# Designing a minibinder against a uracil DNA glycosylase superfamily protein

The target is a uracil DNA glycosylase superfamily protein from Gammaproteobacteria.

Target sequence: MKTLPISAAGFGDTTAGIRVYIANRPPMAEYADLVTMQPLHSGETELINRACGNGWRKVFNVYAKLLFALDTKQFAFTQHAGSWQQYRDQYLLQAGSNTALMFSMPELQPAKGAVHIIAGRTHAKALLEAGLPAQLSWLNNEFAVDKHNRLLVCPYFDYRQLNNEKLAFLARLIGALDEAQ

Starting binder: SREREEREAELRRQIAEKVEEVRRIVREYGFDPEAFERHLEGIRIFDSDEILFILRYYERQLREEIERRARQ

Predicted structure:
């Protein structure tokens, strides 16, 4: 068990409006001791894919597809890309993208407006055990929500676990976090 | 407005109908009824149209599982 809180660490923008949390970072020397937010550069996702394998390709592909499933009246992530593949390669997790992939504990600040997405039930349980102050309402075995904290749990970013139908469902849940009650 | 109230009433009717339909499926095909009741508690935080969407998704997942069982 980790004994110390870790600072925000991950890829993408420090003030990202959408933040996805996963348990493991790419097993590459340049990321082993990452303790801050580091925007990616164009081409870097492909370098990670080549070095670390198909599992990371799926993470980036699913993330880009999720953003393309969002209601464009609410979210502008993809307005400059013609395809999810172009978005993945040229914008995702880069400076100015307003996206992040996090390897650290969520910092839940509802007034900031960020959407937090924990990818995987197992990771969500580990974070709760480590002290994440969330009150999750489980919608099924795979999805949970804490609307006050703008926090969602979904399956891991893998085509079998988060297929297109589940991506559409997740996109609808993200949109619902911004609706007035 | 009357139009908003009528739409809400229609959504609540559709939600009630869908809840009973899913309860029937759960009982008939041997799914866990307490899991569905916990699901119903969890979705109360959403607006009526979101609740209906989530219920339809839940039903679809159950029906896909029924089909998968039938092909094994």
């Amino acid at each position: 068990m980790k004994t110390l809180p870790i600072s925000a660490a991950g890829f993408g923008d420090t003030t990202a409006g959408i933040r996805v949390y996963i348990a493991n970072r790419p097993p590459m020397a340049e990321y082993a001791d990452l303790v801050t937010m580091q925007p990616l550069h164009s081409g870097e996702t492909e370098l990670i894919n080549r070095a670390c394998g198909n599992g990371w390709r799926k993470v980036f592909n699913v993330y880009a597809k999720l953003l393309f499933a969002l209601d464009t009246k609410q979210f502008a992530f993809t307005q400059h890309a013609g395809s999810w593949q172009q978005y993945r390669d040229q914008y995702l997790l880069q400076a100015g993208s307003n996206t992040a992939l996090m390897f650290s504990m969520p910092e839940l600040q509802p007034a900031k407006g960020a959407v937090h997405i924990i990818a995987g039930r197992t990771h969500a349980k580990a974070l709760l055990e480590a002290g994440l102050p969330a009150q999750l309402s489980w919608l099924n075995n795979e999805f949970a929500v804490d609307k006050h904290n703008r926090l969602l749990v979904c399956p891991y970013f893998d085509y079998r676990q988060l297929n297109n139908e589940k991506l559409a469902f997740l996109a609808r849940l993200i949109g619902a976090l911004d609706e007035a009650q | 407005s009357r139009e908003r109230e009528e739409r809400e009433a229609e959504l609540r009717r559709q939600i009630a109908e869908k809840v009973e339909e899913v309860r029937r499926i759960v009982r008939e095909y041997g799914f866990d009824p307490e899991a569905f009741e916990r699901h119903l508690e969890g979705i109360r935080i959403f607006d009526s149209d979101e609740i209906l969407f989530i219920l339809r998704y839940y039903e679809r997942q159950l029906r896909e599982e029924i089909e998968r069982r039938a092909r094994q």

All structures and outcomes here are computed by a structure prediction model rather than measured, and real binding may differ.

## Helices 2 and 3 of the binder

Trial 1 makes the swap R60→I in helix 3 of the starting binder, which is the first template, meaning the best design so far. The model cannot place this template reliably on the target, so its residues have no assignable contacts. The variant comes out behind in the prediction and is not reliably placed either.

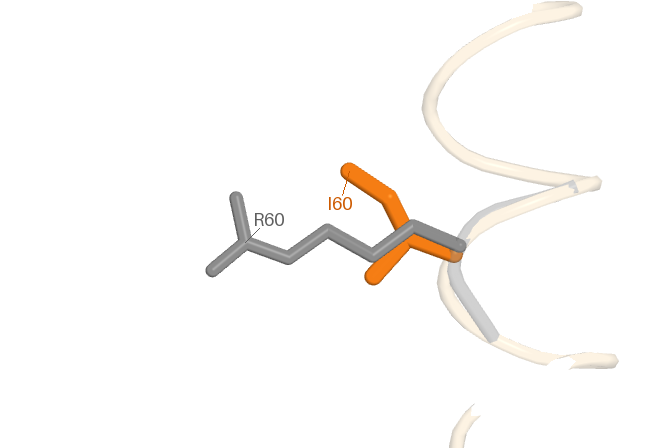
R60→I, with the old binder laid onto the new pose, the old side chain gray and the new one orange; target residues, blue in close-ups, are too distant to draw. These views use one predicted model apiece and draw its polar contacts as dashes; a bond that most other predictions lack is treated as absent in the text.

Trial 2 puts arginine into both helices with I43→R + Y57→R. Predicted binding is weaker. With the pose still uncertain, no contact explains why.

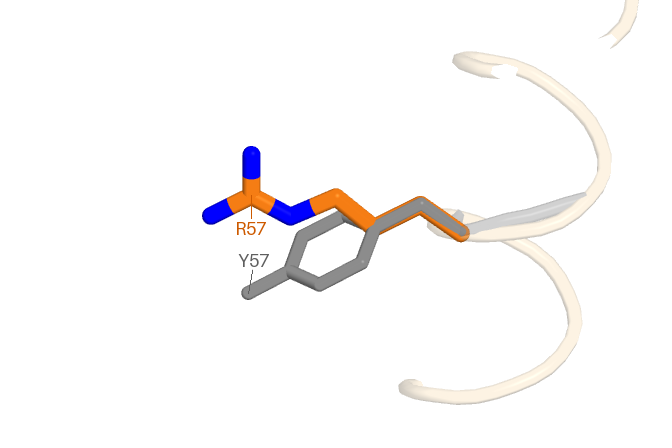
Y57→R, with the old binder overlaid on the new pose and no target residue near enough to draw.

Trial 3 spans both helices and their connecting loop with I43→E + D47→E + E50→Y + F53→L. It is probably inferior by the score, and its placement remains unsettled.

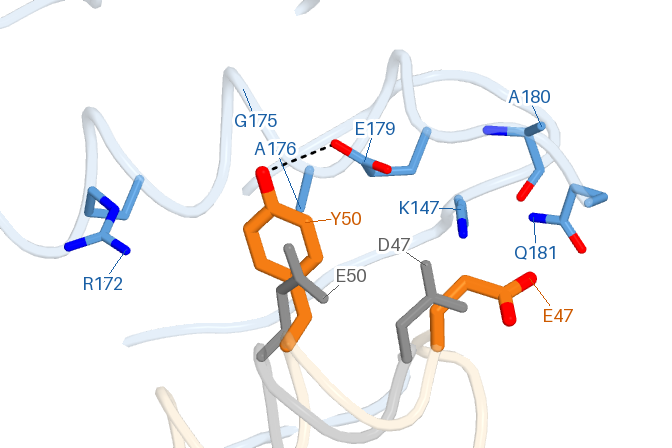
E50→Y and D47→E, with target residues including R172, A176 and E179.

Trial 4, F46→Y + R60→V, adds a hydroxyl to the loop and removes a charge from helix 3. The result is a predicted loss, again without a dependable pose.

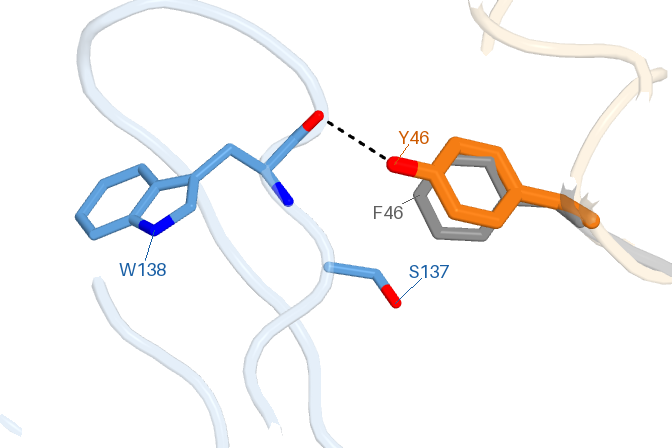
F46→Y with target S137 and W138, the old binder overlaid on the new pose.

Trial 5 replaces a hydrophobic side chain in helix 2 with a charged one, I43→K. The modelled interaction gets weaker. Every variant with a charge here has now trailed or probably trailed, hinting at a nonpolar preference, though no trustworthy contacts support this.

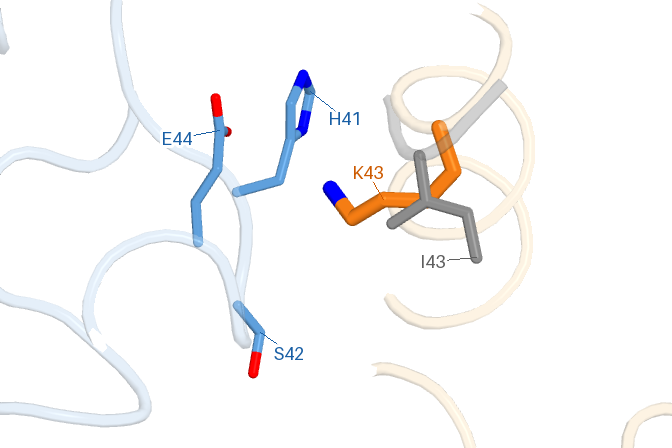
I43→K with target H41, S42 and E44, the old binder overlaid on the new pose.

Trial 6 makes H39→R, one turn earlier in helix 2. It falls behind in the prediction, with a pose too uncertain to interpret. The starting binder remains the template.

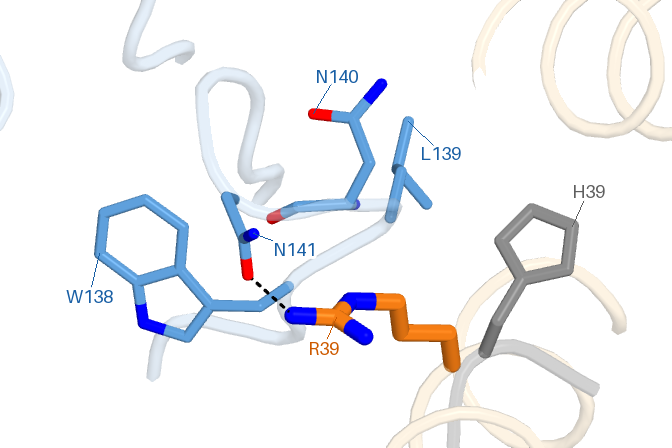
H39→R with target W138, L139, N140 and N141.

Trial 7 removes a hydroxyl from helix 3 with Y57→F, at a residue whose partners are so far undefined. Predicted binding is far stronger, and this design becomes the template. The binder now has a well-defined pose, with F57 lying against target F143, E165, K166 and F169. Two aromatic rings and the carbon stems of two charged residues plausibly form a nonpolar site, where a tyrosine hydroxyl would lose water without finding a good partner.

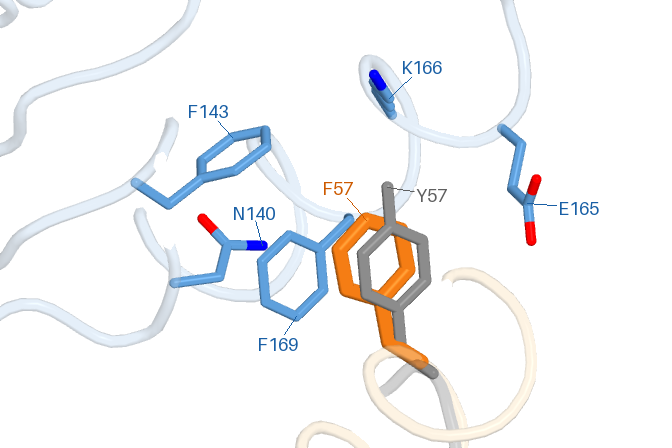
Y57→F with target N140, F143, E165, K166 and F169.

## The target surface from E165 to E179

Trial 8 changes two acids in helix 3, E50→T + E64→D. Binder E50 rests on target R172 and A176 and forms a salt bridge with that arginine, but lies near the like charge of target E179. Binder E64 similarly sits near target E165. The predicted gain is large, and both swaps are kept. T50 hydrogen-bonds to target E179, and binder D47 gains packing and a backbone hydrogen bond there, while binder Y58 leaves target N140. Since D64 still faces a like charge, relief of repulsion at position 50 is the likelier cause, although neither swap is tested alone.

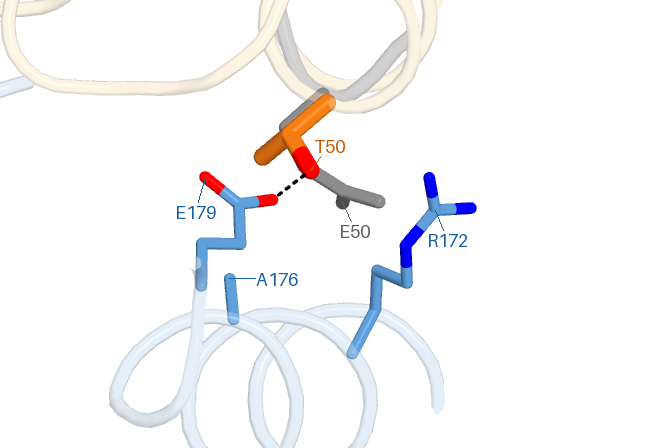
E50→T with target R172, A176 and E179.

Trial 9 makes D49→Y + F57→Y. Binder D49 only grazes target R172, whereas F57 occupies the site around target F143 and F169. The modelled interaction gets much weaker. Y49 is as marginal as the aspartate, and Y57 loses target F143 and K166. Binder T50 gains target A176, but both it and D47 lose their hydrogen bonds to target E179. Given trial 7, the restored hydroxyl at position 57 is the main suspect.

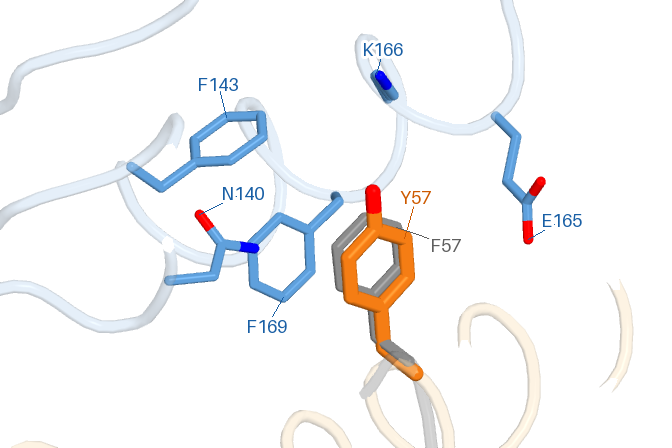
F57→Y with target N140, F143, E165, K166 and F169.

Trial 10 makes D47→S + D64→K. Binder D47 touches and hydrogen-bonds to target E179 despite their shared charge, and D64 lies near target E165. The pair comes out ahead in the prediction and enters the template. S47 keeps the backbone hydrogen bond and adds one from its side chain. K64 forms a salt bridge with target E165, though binder R60 stops packing there. Each swap removes an acid from beside a target acid, so either or both may help.

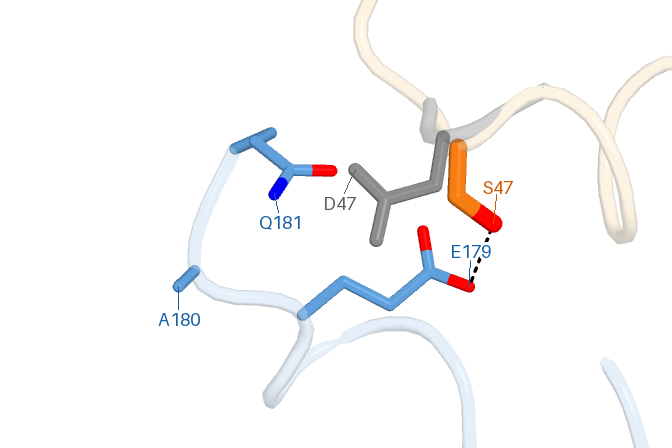
D47→S with target E179, A180 and Q181.

## The nonpolar patch around target F169 and L173

Trial 11, I54→F, enlarges a helix 3 residue that rests against target F169 and L173. Predicted binding is about the same, so the template stands. F54 also reaches target R172, as does a backbone hydrogen bond from binder D49, and binder F46 gains target K147 and L173. However, binder F57 loses target F143, which may offset these additions.

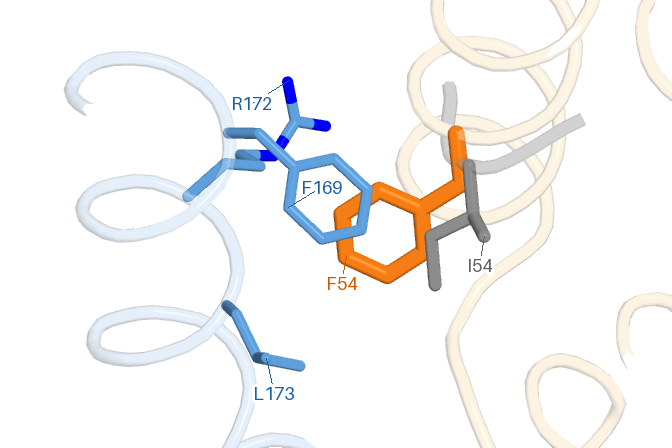
I54→F with target F169, R172 and L173.

Trial 12 makes F46→L + I54→M. From the binder's loop, F46 lies against target V145 and A176, while I54 meets target F169 and L173. The variant is far inferior by the score. L46 only skims the surface, and binder F57 again loses target F143. Because M54 has the same partners as the tolerated F54 of trial 11, losing the broad ring at position 46 is the more plausible cause.

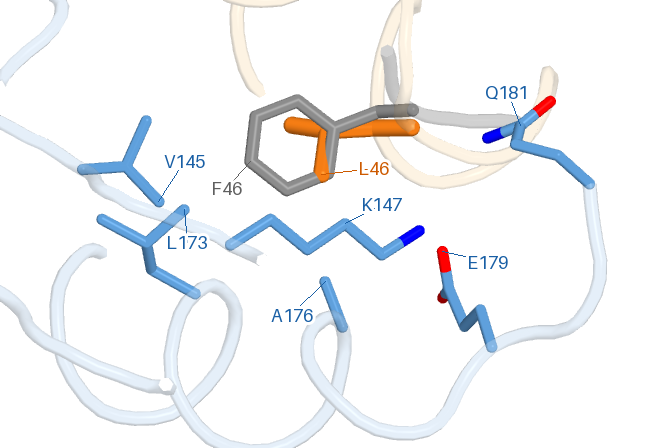
F46→L with target residues including V145, K147, L173 and A176.

Trial 13 replaces two helix 3 rings, F53→Q + F57→V. Binder F53 covers target F169 and R172, and F57 contacts target F143, E165, K166 and F169. A large predicted loss follows. Q53 hydrogen-bonds to target R172 but gives up target F169, the only partner V57 retains. New hydrogen bonds elsewhere, from binder F46 to target Q181 and binder T50 to target R172, apparently cannot replace the aromatic packing.

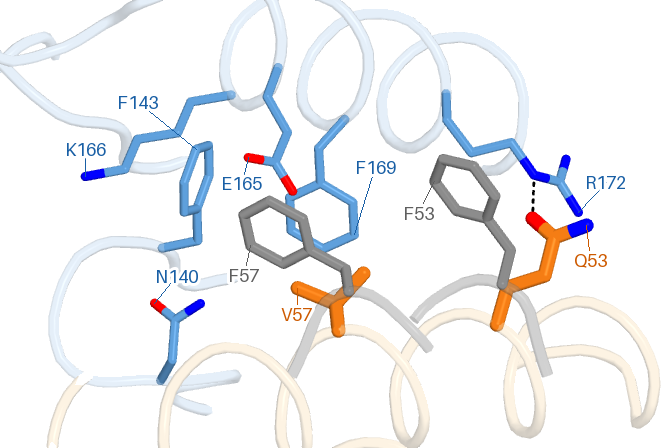
F57→V and F53→Q, with target residues including F143, F169 and R172.

## The binder's loop and the surrounding helices

Trial 14 combines G42→A + R44→L + D49→A + I54→F. In helix 2, G42 brushes target S137 and L139, and R44 has no consistent partner. In helix 3, D49 grazes target R172, and I54 meets target F169 and L173. Predicted binding is stronger, and all four swaps are carried forward. A42 settles against target S137, the A49 backbone hydrogen-bonds to target R172, F54 keeps the isoleucine's partners, and L44 stays free of the target. Binder F46 gains target K147, while binder H39 trades a hydrogen bond to target L139 for packing on target L139 and N140.

Since I54→F alone changes little, the gain probably needs at least one of the other swaps. Alanine favors helices and may steady the two helix ends flanking the loop.

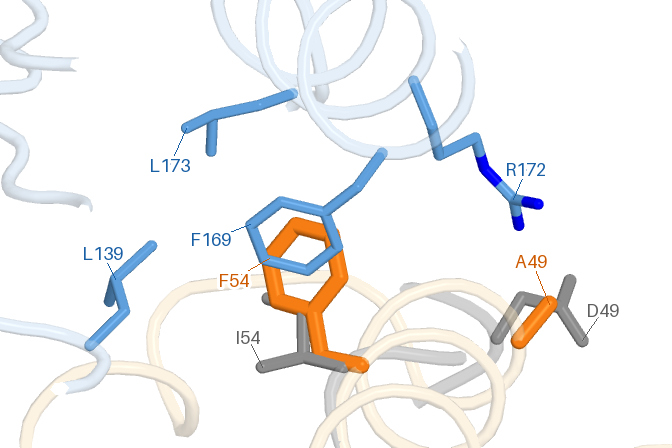
I54→F and D49→A with target L139, F169, R172 and L173.

Trial 15 combines I45→R + S47→Y + A49→S + Y58→L. Binder I45 and Y58 lean on target K147 and N140 respectively, while S47 and A49 hydrogen-bond to target E179 and R172. The variant comes out far behind in the prediction and can no longer be placed reliably. Arginine beside target K147 or a bulky ring at position 47 could disturb the loop, but the swaps cannot be separated.

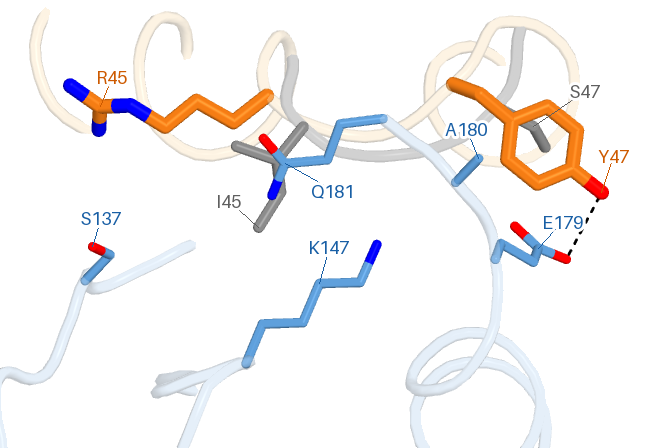
S47→Y and I45→R, with target residues including K147, E179 and Q181.

Trial 16 combines A16→P + I45→Q + F46→Y + F57→Y. Binder A16, in helix 1, has no regular target contact. I45 touches target K147, F46 spans target V145, K147, L173 and A176, and F57 sits against target F143, E165, K166 and F169. Predicted binding is far weaker, and the pose becomes uncertain. Tyrosine at position 57 is again suspect, though proline may also disrupt helix 1 and the loop swaps add polarity at packed positions.

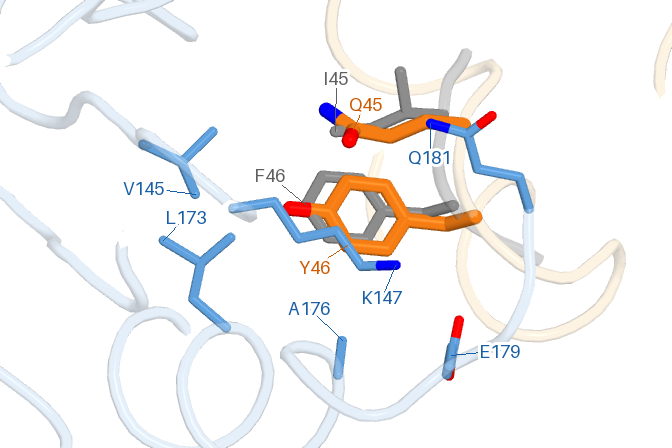
F46→Y and I45→Q, with target residues including V145, K147, L173 and A176.

Trial 17 makes A16→E + V22→I at helix 1 positions with no lasting target contact. The score is essentially level, and the template is retained. Neither new residue engages the target, which probably explains the indifference.

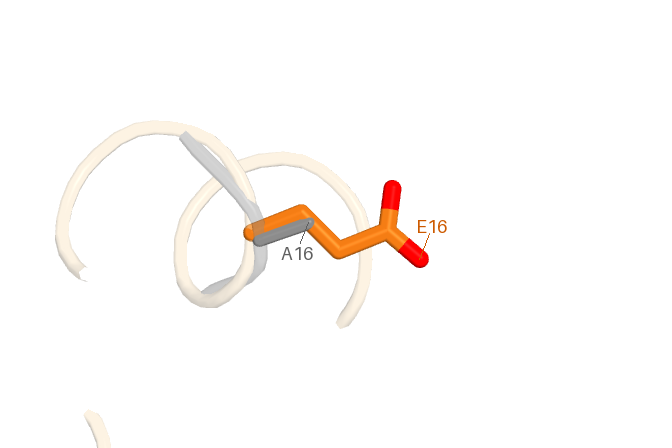
A16→E, with no target residue near enough to draw.

## The whole interface

The best design is that of trial 14, with a confidently modelled interface and far stronger predicted binding than the start. It carries G42→A + R44→L + D47→S + D49→A + E50→T + I54→F + Y57→F + E64→K.

Final binder: SREREEREAELRRQIAEKVEEVRRIVREYGFDPEAFERHLEAILIFSSATILFFLRFYERQLRKEIERRARQ

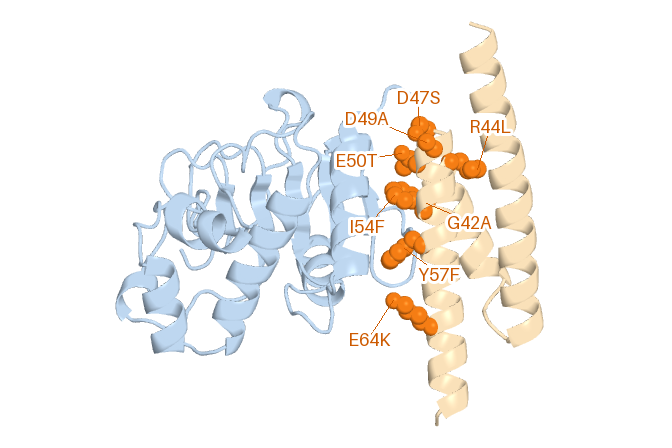
The final complex, with the target pale blue, the binder pale orange and side chains that differ from the start as orange spheres.

The predictions favor an aromatic core, with binder F53, F54 and F57 around target F169, and binder F46 over target V145, L173 and A176. Phenylalanine at position 57 has the clearest support, while position 54 accepts isoleucine or phenylalanine. Alongside, binder H39, A42 and I43 cover target S137 to N140, and binder I45 meets target K147.

Near the target's acids, the predictions favor small, neutral hydrogen-bonding residues at binder positions 47 and 50, facing target E179, and lysine at 64, joining binder R60 and Q61 at target E165. They disfavor tyrosine at 57. Less certainly, because the evidence comes from combined swaps, they also disfavor shrinking the rings at 46, 53 and 57 and placing binder acids beside target E165 or E179.